Substitutions in a nanobody directed at DprA

The target was the DNA-protecting protein DprA from the Patescibacteria group, or possibly one domain of it. Its site combined several helices with neighboring loops, and the binder was a 123-residue nanobody.

Target sequence: MKAVVVNKQADSFSRLLRQISDCSSRLYCLGDVSLLNYPKTVAVVGSRQMTDYGKVMVNKIVPELVKNDWLVVSGMALGIDAEAHYACIKAGGKTTAVLASGVDVVSPQANKWIYDLILKKGGLIVSEKKLGQPANRQSFLPRNRIIAGLSQGVLVVEASRRSGTLATASQAAKQGREVMAVPGRVTDKNSGGVNWLIKNGAGVVETAKDGLEILK

Starting nanobody: QVQLVETGGGLVQAGGSLRLSCAASGSTSSIIAVGWFRQAPGKEREFVATIYELDDLTYYADSVKGRFTISRDNGKNMVYLQMHSLKPEDTAIYYCAAMTRPPSSGAEQYDYWGQGTQVTVSS

Here is the predicted structure of the unmutated complex.
């Protein structure tokens, strides 16, 4: 499978991503490039340290989003991202992974099986990084704006108060996209960020129906 | 909540074949992947092969590619490791392991392990 370069001006470039002020000049794509303009897109992101609660909530929400024809966007990171991709594929949906590396560099390597499943099941892998470039500390935060920019809204399933996942939510807010969060127990480490988002105006998602209502 | 039991180990001459079986019980609907690992005396445990529940996606260690085949009984909780062209260096205790969640920071990728079965390849 060969990478395709999609310039910002091309008709196949994401219309949603083109709207953001710091839009990429081009994207490198593996898989089904037509998914860049899939009609209904939602990002599902969260902690790299997924709890049992996070896993349950992803599996309660994501299959219902898929049944309602929503494409799931995520970063293929450990934890919630990986679970969201897997839940989407298992439900027969399409998913897009946005990498902080070149599309040909699997990041993280532990998620190679998800990378392979995305491509086998007609999904999309995208990055603004050139082929061969590894992920590094400076590439993760810029990547998060693309996750948000490809999406009509961002659902944060689990996040601590200082989680890098909150950067994706912040980008979504700046871009005028919906920000949603799954509430958690106030004493749980991985709830501080999502509960903070809710206090600051993020939509509360207890069930997929809540998310679907917000995304309309 | 997943239990794994390996069978099929034994003594075999170099060039021979063996088939290992991994029977899973308990909360088996949670299994995403079953892997085979091995540990020779005085060495660290090493990856051998993995099969994923969805799409039967398989991976092999370079040292066993072309000689070993991992497979799953359709609709059953059995995973097999078919070993051909066995070499003395394949001698080890073979373990099956189950992954029930995608990799997460601070958690082991394979969260359930069998007790192991001995494979001995004589020269």
């Amino acid at each position: 499978m060969k990478a395709v370069v999609v310039n910002k001006q091309a008709d196949s470039f994401s219309r949603l991503l083109r709207q953001i002020s710091d839009c990429s000049s081009r994207l490198y794509c593996l898989g089904d490039v037509s998914l860049l303009n899939y009609p209904k897109t939602v990002a599902v992101v969260g902690s790299r340290q997924m709890t049992d609660y996070g896993k349950v909530m992803v599996n309660k929400i994501v299959p219902e989003l898929v049944k309602n024809d929503w494409l799931v966007v995520s970063g293929m990171a450990l934890g919630i991202d990986a679970e969201a991709h897997y839940a989407c594929i298992k439900a027969g949906g399409k998913t897009t992974a946005v990498l902080a590396s070149g599309v040909d560099v699997v990041s993280p390597q532990a998620n190679k099986w998800i990378y392979d499943l995305i491509l086998k099941k007609g999904g999309l892998i995208v990055s603004e990084k050139k082929l061969g470039q590894p992920a590094n500390r400076q590439s993760f935060l810029p990547r998060n704006r693309i996750i948000a920019g490809l999406s009509q809204g961002v659902l944060v399933v689990e996040a601590s108060r200082r989680s890098g996942t909150l950067a994706t939510a912040s980008q979504a807010a700046k871009q005028g996209r919906e920000v949603m969060a799954v509430p958690g127990r106030v004493t749980d480490k991985n709830s501080g960020g999502v509960n903070w988002l809710i206090k600051n105006g993020a939509g509360v998602v207890e069930t997929a129906k809540d998310g679907l209502e917000i995304l309309k | 909540q997943v239990q794994l039991v390996e069978t099929g180990g034994g003594l075999v001459q170099a060039g021979g074949s063996l088939r290992l079986s991994c029977a899973a019980s308990g909360s088996t609907s949670s299994i995403i992947a079953v892997g085979w690992f091995r540990q020779a005396p005085g060495k660290e445990r090493e990856f051998v092969a993995t099969i994923y529940e969805l799409d039967d996606l398989t991976y092999y260690a370079d040292s066993v590619k072309g000689r070993f085949t991992i497979s799953r009984d359709n609709g059953k909780n059995m995973v097999y490791l078919q070993m051909h062209s066995l070499k003395p260096e394949d001698t080890a205790i073979y373990y099956c392991a189950a992954m029930t969640r995608p990799p997460s920071s601070g958690a082991e990728q394979y969260d359930y392990w069998g007790q192991g079965t001995q494979v001995t390849v004589s020269s």

All structures and binding outcomes here were computed predictions, and none was measured. Numbering runs sequentially along each chain and follows no antibody scheme.

The target's helices presented hydrophobic Tyr86, Trp113 and Leu117 alongside charged Lys55, Asp116, Lys120 and Lys121. Its loops contributed Arg48 to Met50, Leu78, Gly79, Ala110 and Asn111. Each mutant was made from, and compared with, the best design up to that point, called the parent sequence.

The substitution p.Asp55Glu lengthened a CDR2 aspartate that lay against target Lys120 and Lys121 and formed salt bridges with both. Predicted binding by this mutant resembled that of the parent sequence, which was kept. The glutamate touched both lysines and reached target Leu117, but bridged only to Lys121, while binder Leu57 lost contact with target Asp116. The gains and losses probably offset each other.

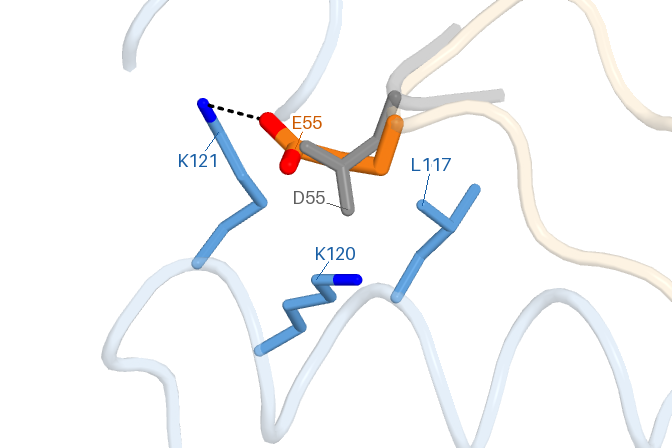
The p.Asp55Glu substitution, with the old side chain in gray, the new one in orange, and target Leu117, Lys120 and Lys121 in blue. Only one of the repeated predictions is pictured each time, with dashes for its possible hydrogen bonds; the text follows the consensus of the predictions, so the two can differ.

In CDR3, p.Ser104Thr added a methyl group to a serine that hydrogen-bonded to the backbone of target Arg48 and Met50. Carrying it, the binder was predicted to bind worse than the parent sequence. The threonine rested on Met50 without either hydrogen bond, and binder Asp55 no longer packed against target Lys121. Branching may have kept the hydroxyl from facing the target backbone.

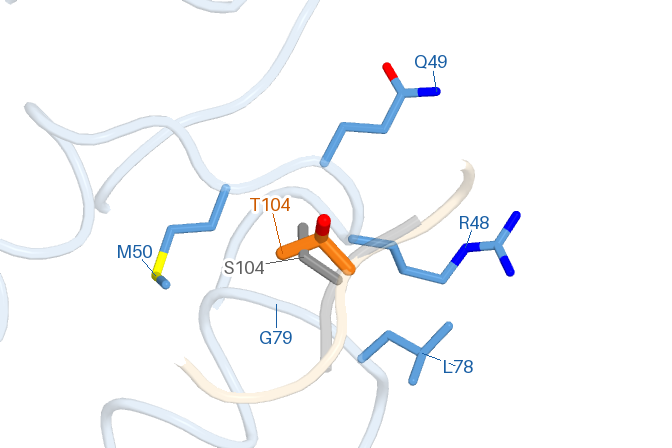
The p.Ser104Thr substitution beside target Arg48, Gln49 and Met50.

The mutant p.Tyr52Lys/p.Arg101Lys replaced a CDR2 tyrosine lying on target Trp113 and a CDR3 arginine that formed a salt bridge with target Asp52 and touched target Lys55. In the prediction, it seemed to bind far less strongly than the parent sequence. It could not be placed reliably on the target. Putting a charge where a ring had covered the tryptophan was a plausible cause, though this mutant alone could not separate the substitutions.

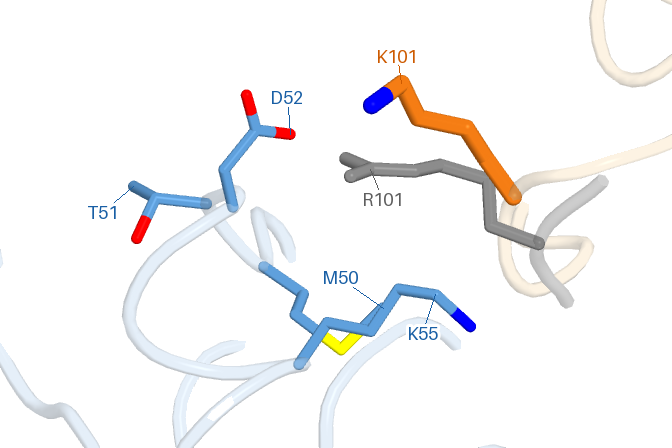
The p.Arg101Lys substitution, overlaid on the parent pose, near target Asp52 and Lys55.

With p.Leu54Tyr, a ring replaced a CDR2 leucine that touched target Tyr86 and Ile89. Computed binding trailed that of the parent sequence. The tyrosine kept those neighbors and added target Lys90, Leu117 and Lys121. Binder Arg101 gained a hydrogen bond to the backbone of target Met50 but left target Lys55, and binder Leu57 left target Asp116. The bulkier residue may have shifted the binder enough to outweigh its wider reach.

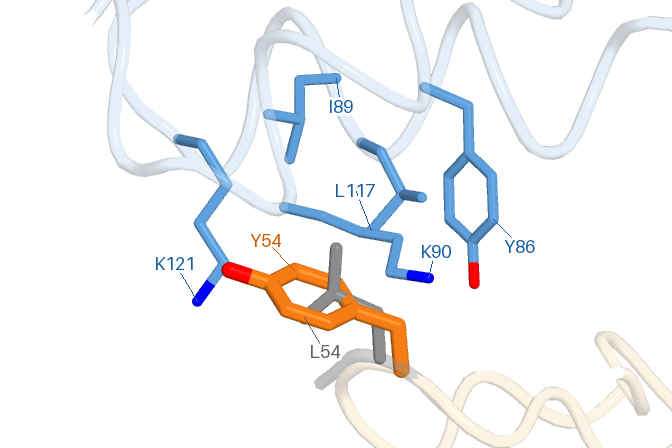
The p.Leu54Tyr substitution among target Tyr86, Ile89, Lys90, Leu117 and Lys121.

In CDR1, p.Ile32Val shortened an isoleucine that sat against target Tyr86 and Trp113. With valine there, the binder was expected to bind far worse than the parent sequence. No dependable binding arrangement emerged. So large an effect from one carbon suggested that the full isoleucine was needed to fill the space beside the two aromatic side chains.

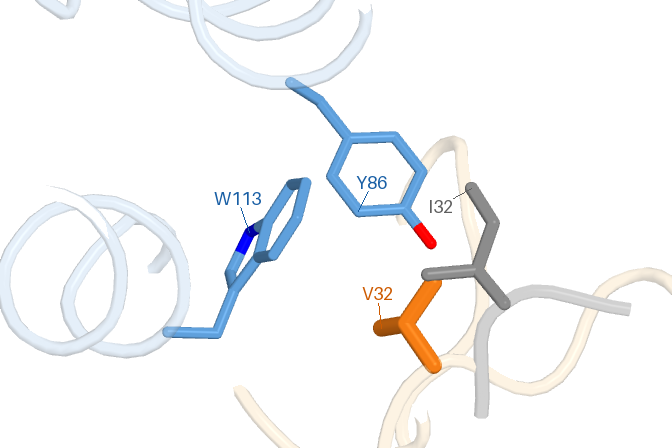
The p.Ile32Val substitution with target Tyr86 and Trp113.

The mutant p.Arg101Tyr/p.Ser105Gln changed the arginine next to target Asp52 and Lys55, along with a CDR3 serine that touched target Arg48 and Gln49 and shared a backbone hydrogen bond with Arg48. As modelled, it appeared to bind much less strongly than the parent sequence. Its position on the target was uncertain. Either the rigid ring or the longer glutamine could have disturbed the fit of CDR3.

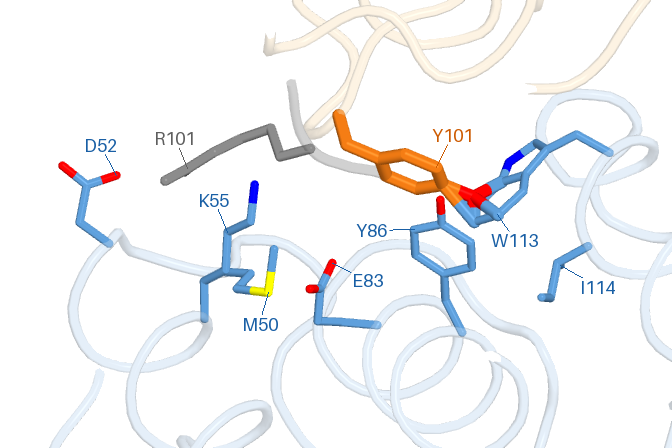
The p.Arg101Tyr substitution with target residues including Met50, Asp52, Lys55 and Glu83.

In p.Tyr59Phe/p.Thr100Ile, the CDR2 tyrosine being replaced lay against target Lys112 and Trp113 and hydrogen-bonded to target Asp116, while the CDR3 threonine only grazed target Lys55. Predicted binding fell far behind that of the parent sequence. There was no trustworthy complex to inspect. Phenylalanine lacks the hydroxyl for the Asp116 bond, which offered a likely explanation, but the isoleucine may also have contributed.

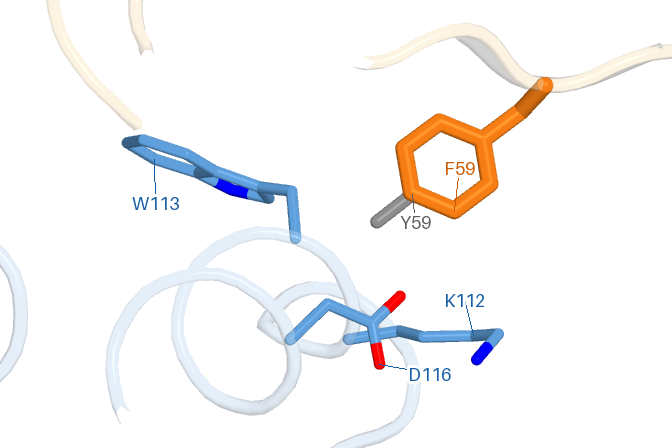
The p.Tyr59Phe substitution, overlaid on the parent pose, with target Lys112, Trp113 and Asp116.

Alone, p.Arg101Lys kept the positive charge of the arginine that paired with target Asp52 and leaned on target Lys55. Carrying it, the binder was predicted to bind like the parent sequence, which stayed in place. The lysine preserved both interactions and also touched target Met50. This tolerance pointed to p.Tyr52Lys as the likelier source of the loss when the two were combined.

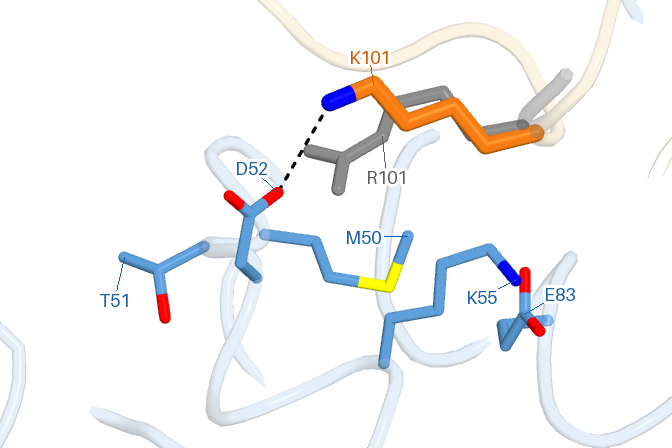
The p.Arg101Lys substitution near target Met50, Asp52, Lys55 and Glu83.

At the same position, p.Arg101Ser put a small, neutral residue in place of the arginine that contacted target Asp52 and Lys55. The prediction indicated stronger binding than for the parent sequence, and this mutant became the new parent. The serine touched target Lys55 and hydrogen-bonded to it, although the Asp52 salt bridge was gone and binder Asp55 stopped packing against target Lys121. A hydroxyl probably suited the neighboring target lysine better than the like charge of arginine or lysine had.

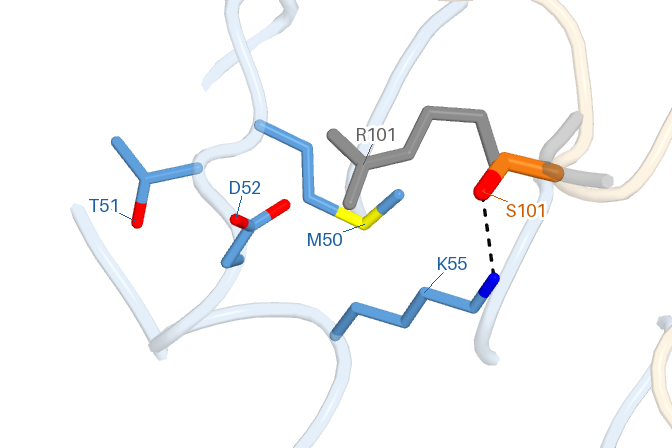
The p.Arg101Ser substitution near target Met50, Thr51, Asp52 and Lys55.

On that background, p.Tyr59Val removed the ring that met target Lys112 and Trp113 and the hydroxyl that bonded to target Asp116. Computed binding trailed that of the parent sequence by a wide margin. The valine made no consistent contact with the target. In CDR3, binder Ser104 lost its hydrogen bond to target Arg48, and binder Ser105 no longer rested on that residue. The tyrosine therefore seemed to help position the binder beyond its own contacts.

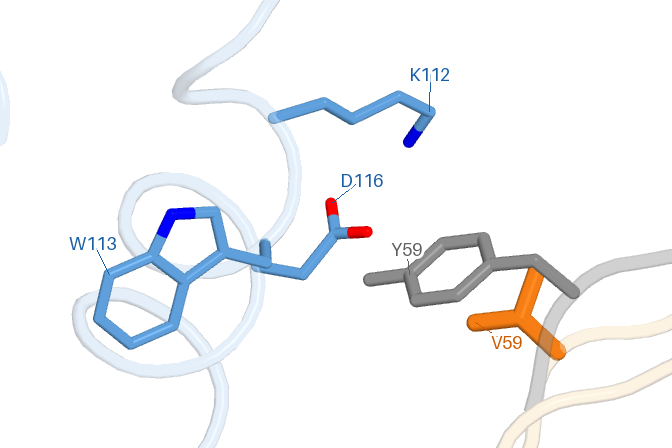
The p.Tyr59Val substitution with target Lys112, Trp113 and Asp116.

The mutant p.Tyr52Met/p.Ser105Thr altered the tyrosine on target Trp113 and the serine against target Arg48 and Gln49. With both changes, the binder was expected to bind far worse than the parent sequence. The prediction did not settle on a credible complex. A flexible methionine may have substituted poorly for a flat ring, or the branched threonine may have crowded the target loop.

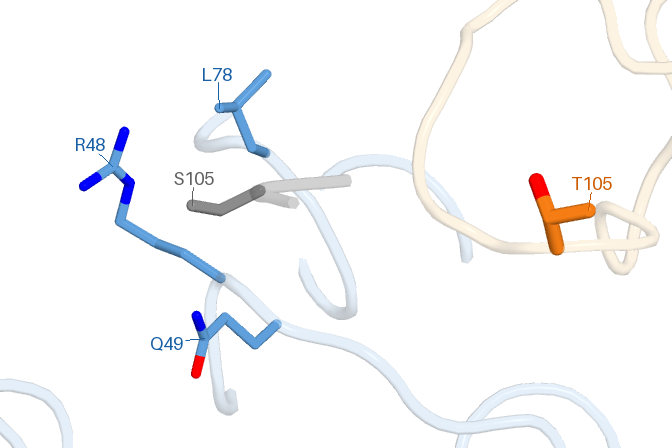
The p.Ser105Thr substitution, overlaid on the parent pose, beside target Arg48, Gln49 and Leu78.

With p.Tyr59Trp/p.Pro102Phe, larger aromatics replaced the tyrosine at target Lys112, Trp113 and Asp116 and a CDR3 proline nestled against target Ala82, Glu83 and Trp113. As modelled, this mutant seemed to bind far less strongly than the parent sequence. Its placement was too uncertain to reveal new contacts. Excess bulk around Trp113 and loss of the tyrosine hydroxyl were both possible causes.

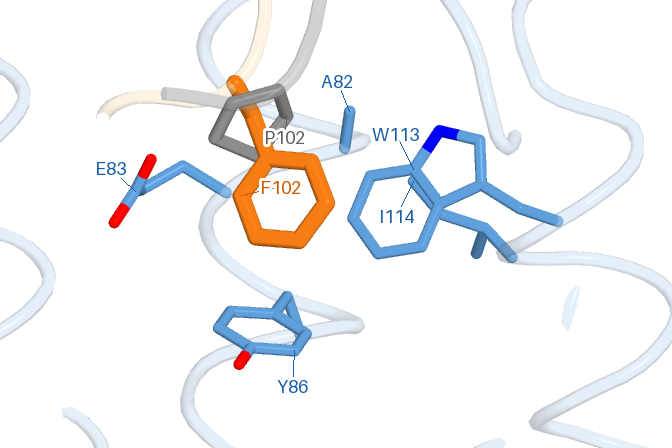
The p.Pro102Phe substitution, overlaid on the parent pose, among target Ala82, Glu83, Tyr86 and Trp113.

The substitution p.Tyr52Phe took the hydroxyl off a CDR2 ring that lay on target Trp113. Predicted binding was similar to that of the parent sequence, which was retained. The phenylalanine still covered Trp113, suggesting that the ring did the work here and the hydroxyl mattered little.

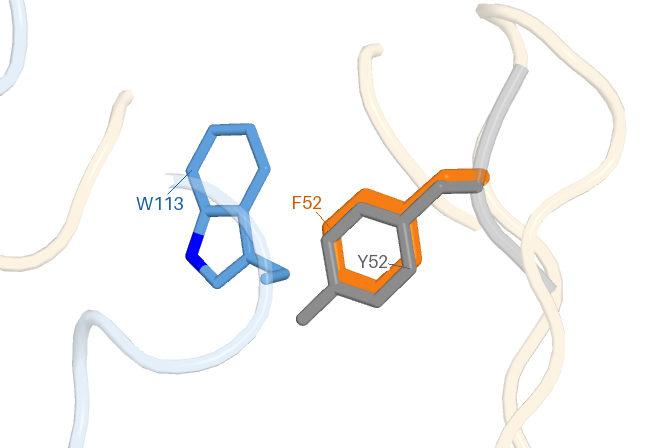
The p.Tyr52Phe substitution beside target Trp113.

In CDR3, p.Pro103Ile replaced a proline that touched target Ala110 and Trp113 and formed a backbone-to-backbone hydrogen bond with target Gly79. Carrying it, the binder was computed to bind far worse than the parent sequence. The isoleucine kept the Gly79 bond and the Ala110 contact but traded Trp113 for target Leu78, while binder Ser104 picked up target Gln49. Losing both the tryptophan contact and proline's restraint on the loop was the likely cost.

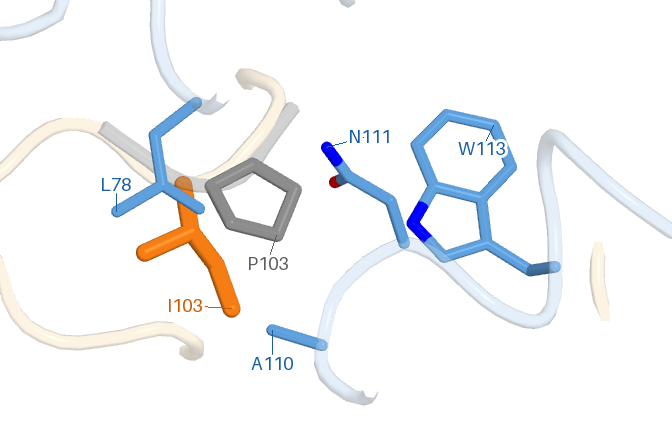
The p.Pro103Ile substitution among target Leu78, Ala110, Asn111 and Trp113.

The mutant p.Tyr52Trp/p.Met99Trp enlarged a CDR2 tyrosine and a CDR3 methionine that both contacted target Trp113. In the prediction, it appeared to bind much more weakly than the parent sequence. No convincing orientation on the target was found. The added indoles may have overfilled the space around Trp113, though neither was tested alone.

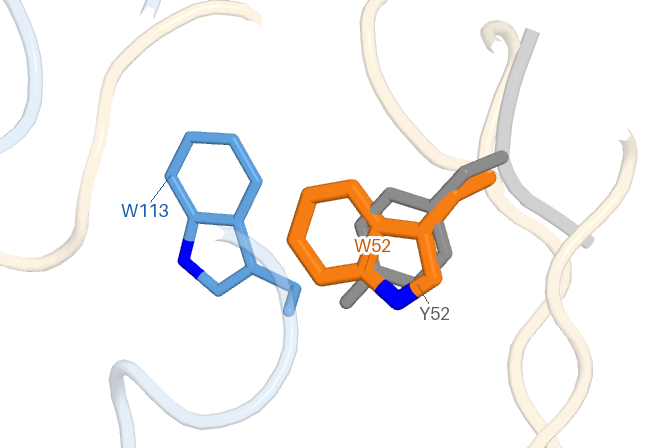
The p.Tyr52Trp substitution, overlaid on the parent pose, beside target Trp113.

In p.Ser101His/p.Ser105Gly, one replaced serine had hydrogen-bonded to target Lys55, and the other had lain against target Arg48 and Gln49. Modelled binding fell short of that of the parent sequence. The histidine only brushed Lys55, while the glycine kept the backbone hydrogen bond to Arg48 but lost the packing. Either loss, or the extra flexibility of glycine, could have been responsible.

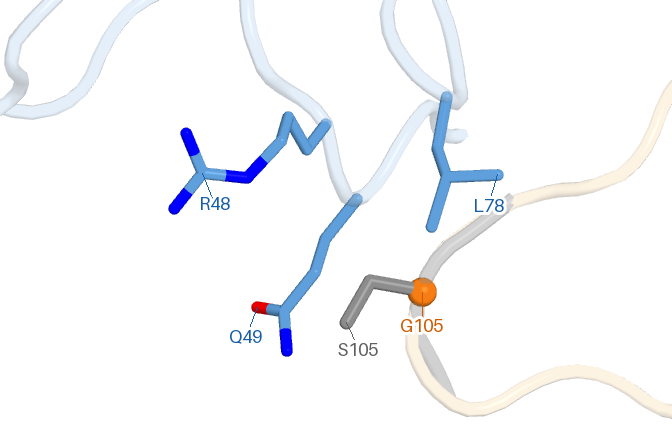
The p.Ser105Gly substitution beside target Arg48, Gln49 and Leu78.

The mutant p.Asp55Glu/p.Pro102Val changed the aspartate that formed salt bridges with target Lys120 and Lys121 and the proline against target Ala82, Glu83 and Trp113. Carrying both, the binder was predicted to bind better than the parent sequence and replaced it. The valine kept the proline's neighbors and added target Tyr86. The glutamate lay along target Leu117, Lys120 and Lys121, bridging only to Lys121. Since p.Asp55Glu had made little difference earlier, fuller hydrophobic packing by valine was an attractive explanation. However, that comparison used a different parent and valine was never tested alone, so the gain could be assigned only to the pair.

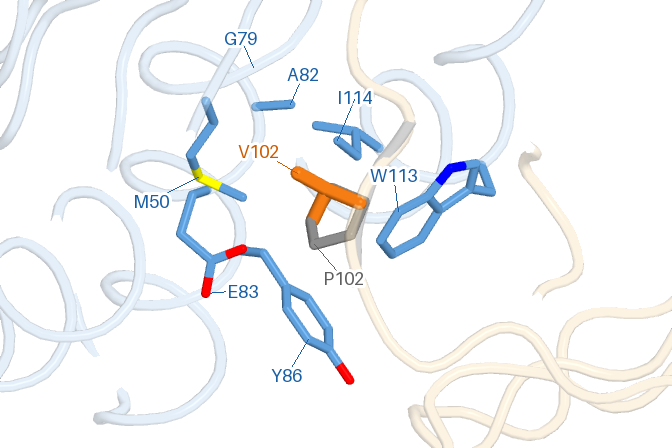
The p.Pro102Val substitution among target Ala82, Glu83, Tyr86 and Trp113.

The best design overall was p.Asp55Glu/p.Arg101Ser/p.Pro102Val. It was predicted to bind far better than the starting nanobody, and its interface was modelled with confidence.

Final nanobody: QVQLVETGGGLVQAGGSLRLSCAASGSTSSIIAVGWFRQAPGKEREFVATIYELEDLTYYADSVKGRFTISRDNGKNMVYLQMHSLKPEDTAIYYCAAMTSVPSSGAEQYDYWGQGTQVTVSS

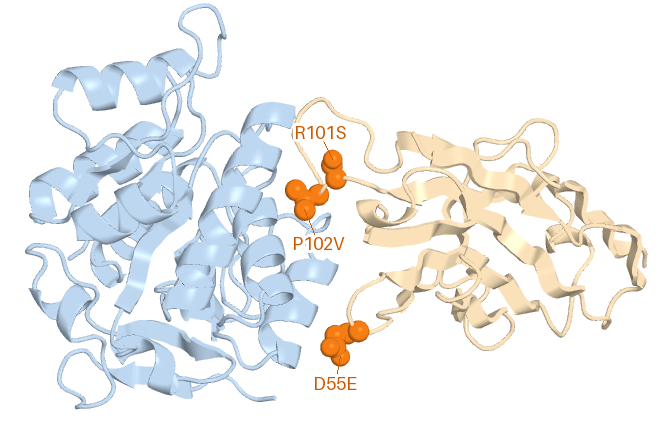
The whole final complex, with the target in pale blue, the binder in pale orange and the side chains that differ from the start as orange spheres.

Taken together, the predictions favored a binder that surrounded target Trp113 with closely fitting hydrophobic side chains: Ile32, Tyr52 or Phe52, Tyr59, Met99, Val102 and Pro103. Single substitutions at binder positions 32, 59 and 103 were each very costly, and tyrosine at 59 also supplied a hydrogen bond to target Asp116. Around this core, the predictions favored leucine over tyrosine at binder position 54, accepted either acidic residue at 55 facing target Lys120 and Lys121, and preferred serine to a positive charge at 101 beside target Lys55. They also favored keeping small serines at 104 and 105, where CDR3 hydrogen-bonded to the backbone of the target loop.

The changes to avoid, by these predictions, were trimming binder Ile32 or Tyr59, giving up the ring of Pro103, and branching at 104. Less certainly, because the evidence came from paired substitutions, they also included nonaromatic residues at 52 and larger aromatics around target Trp113. Reaching additional target residues did not by itself improve predicted binding.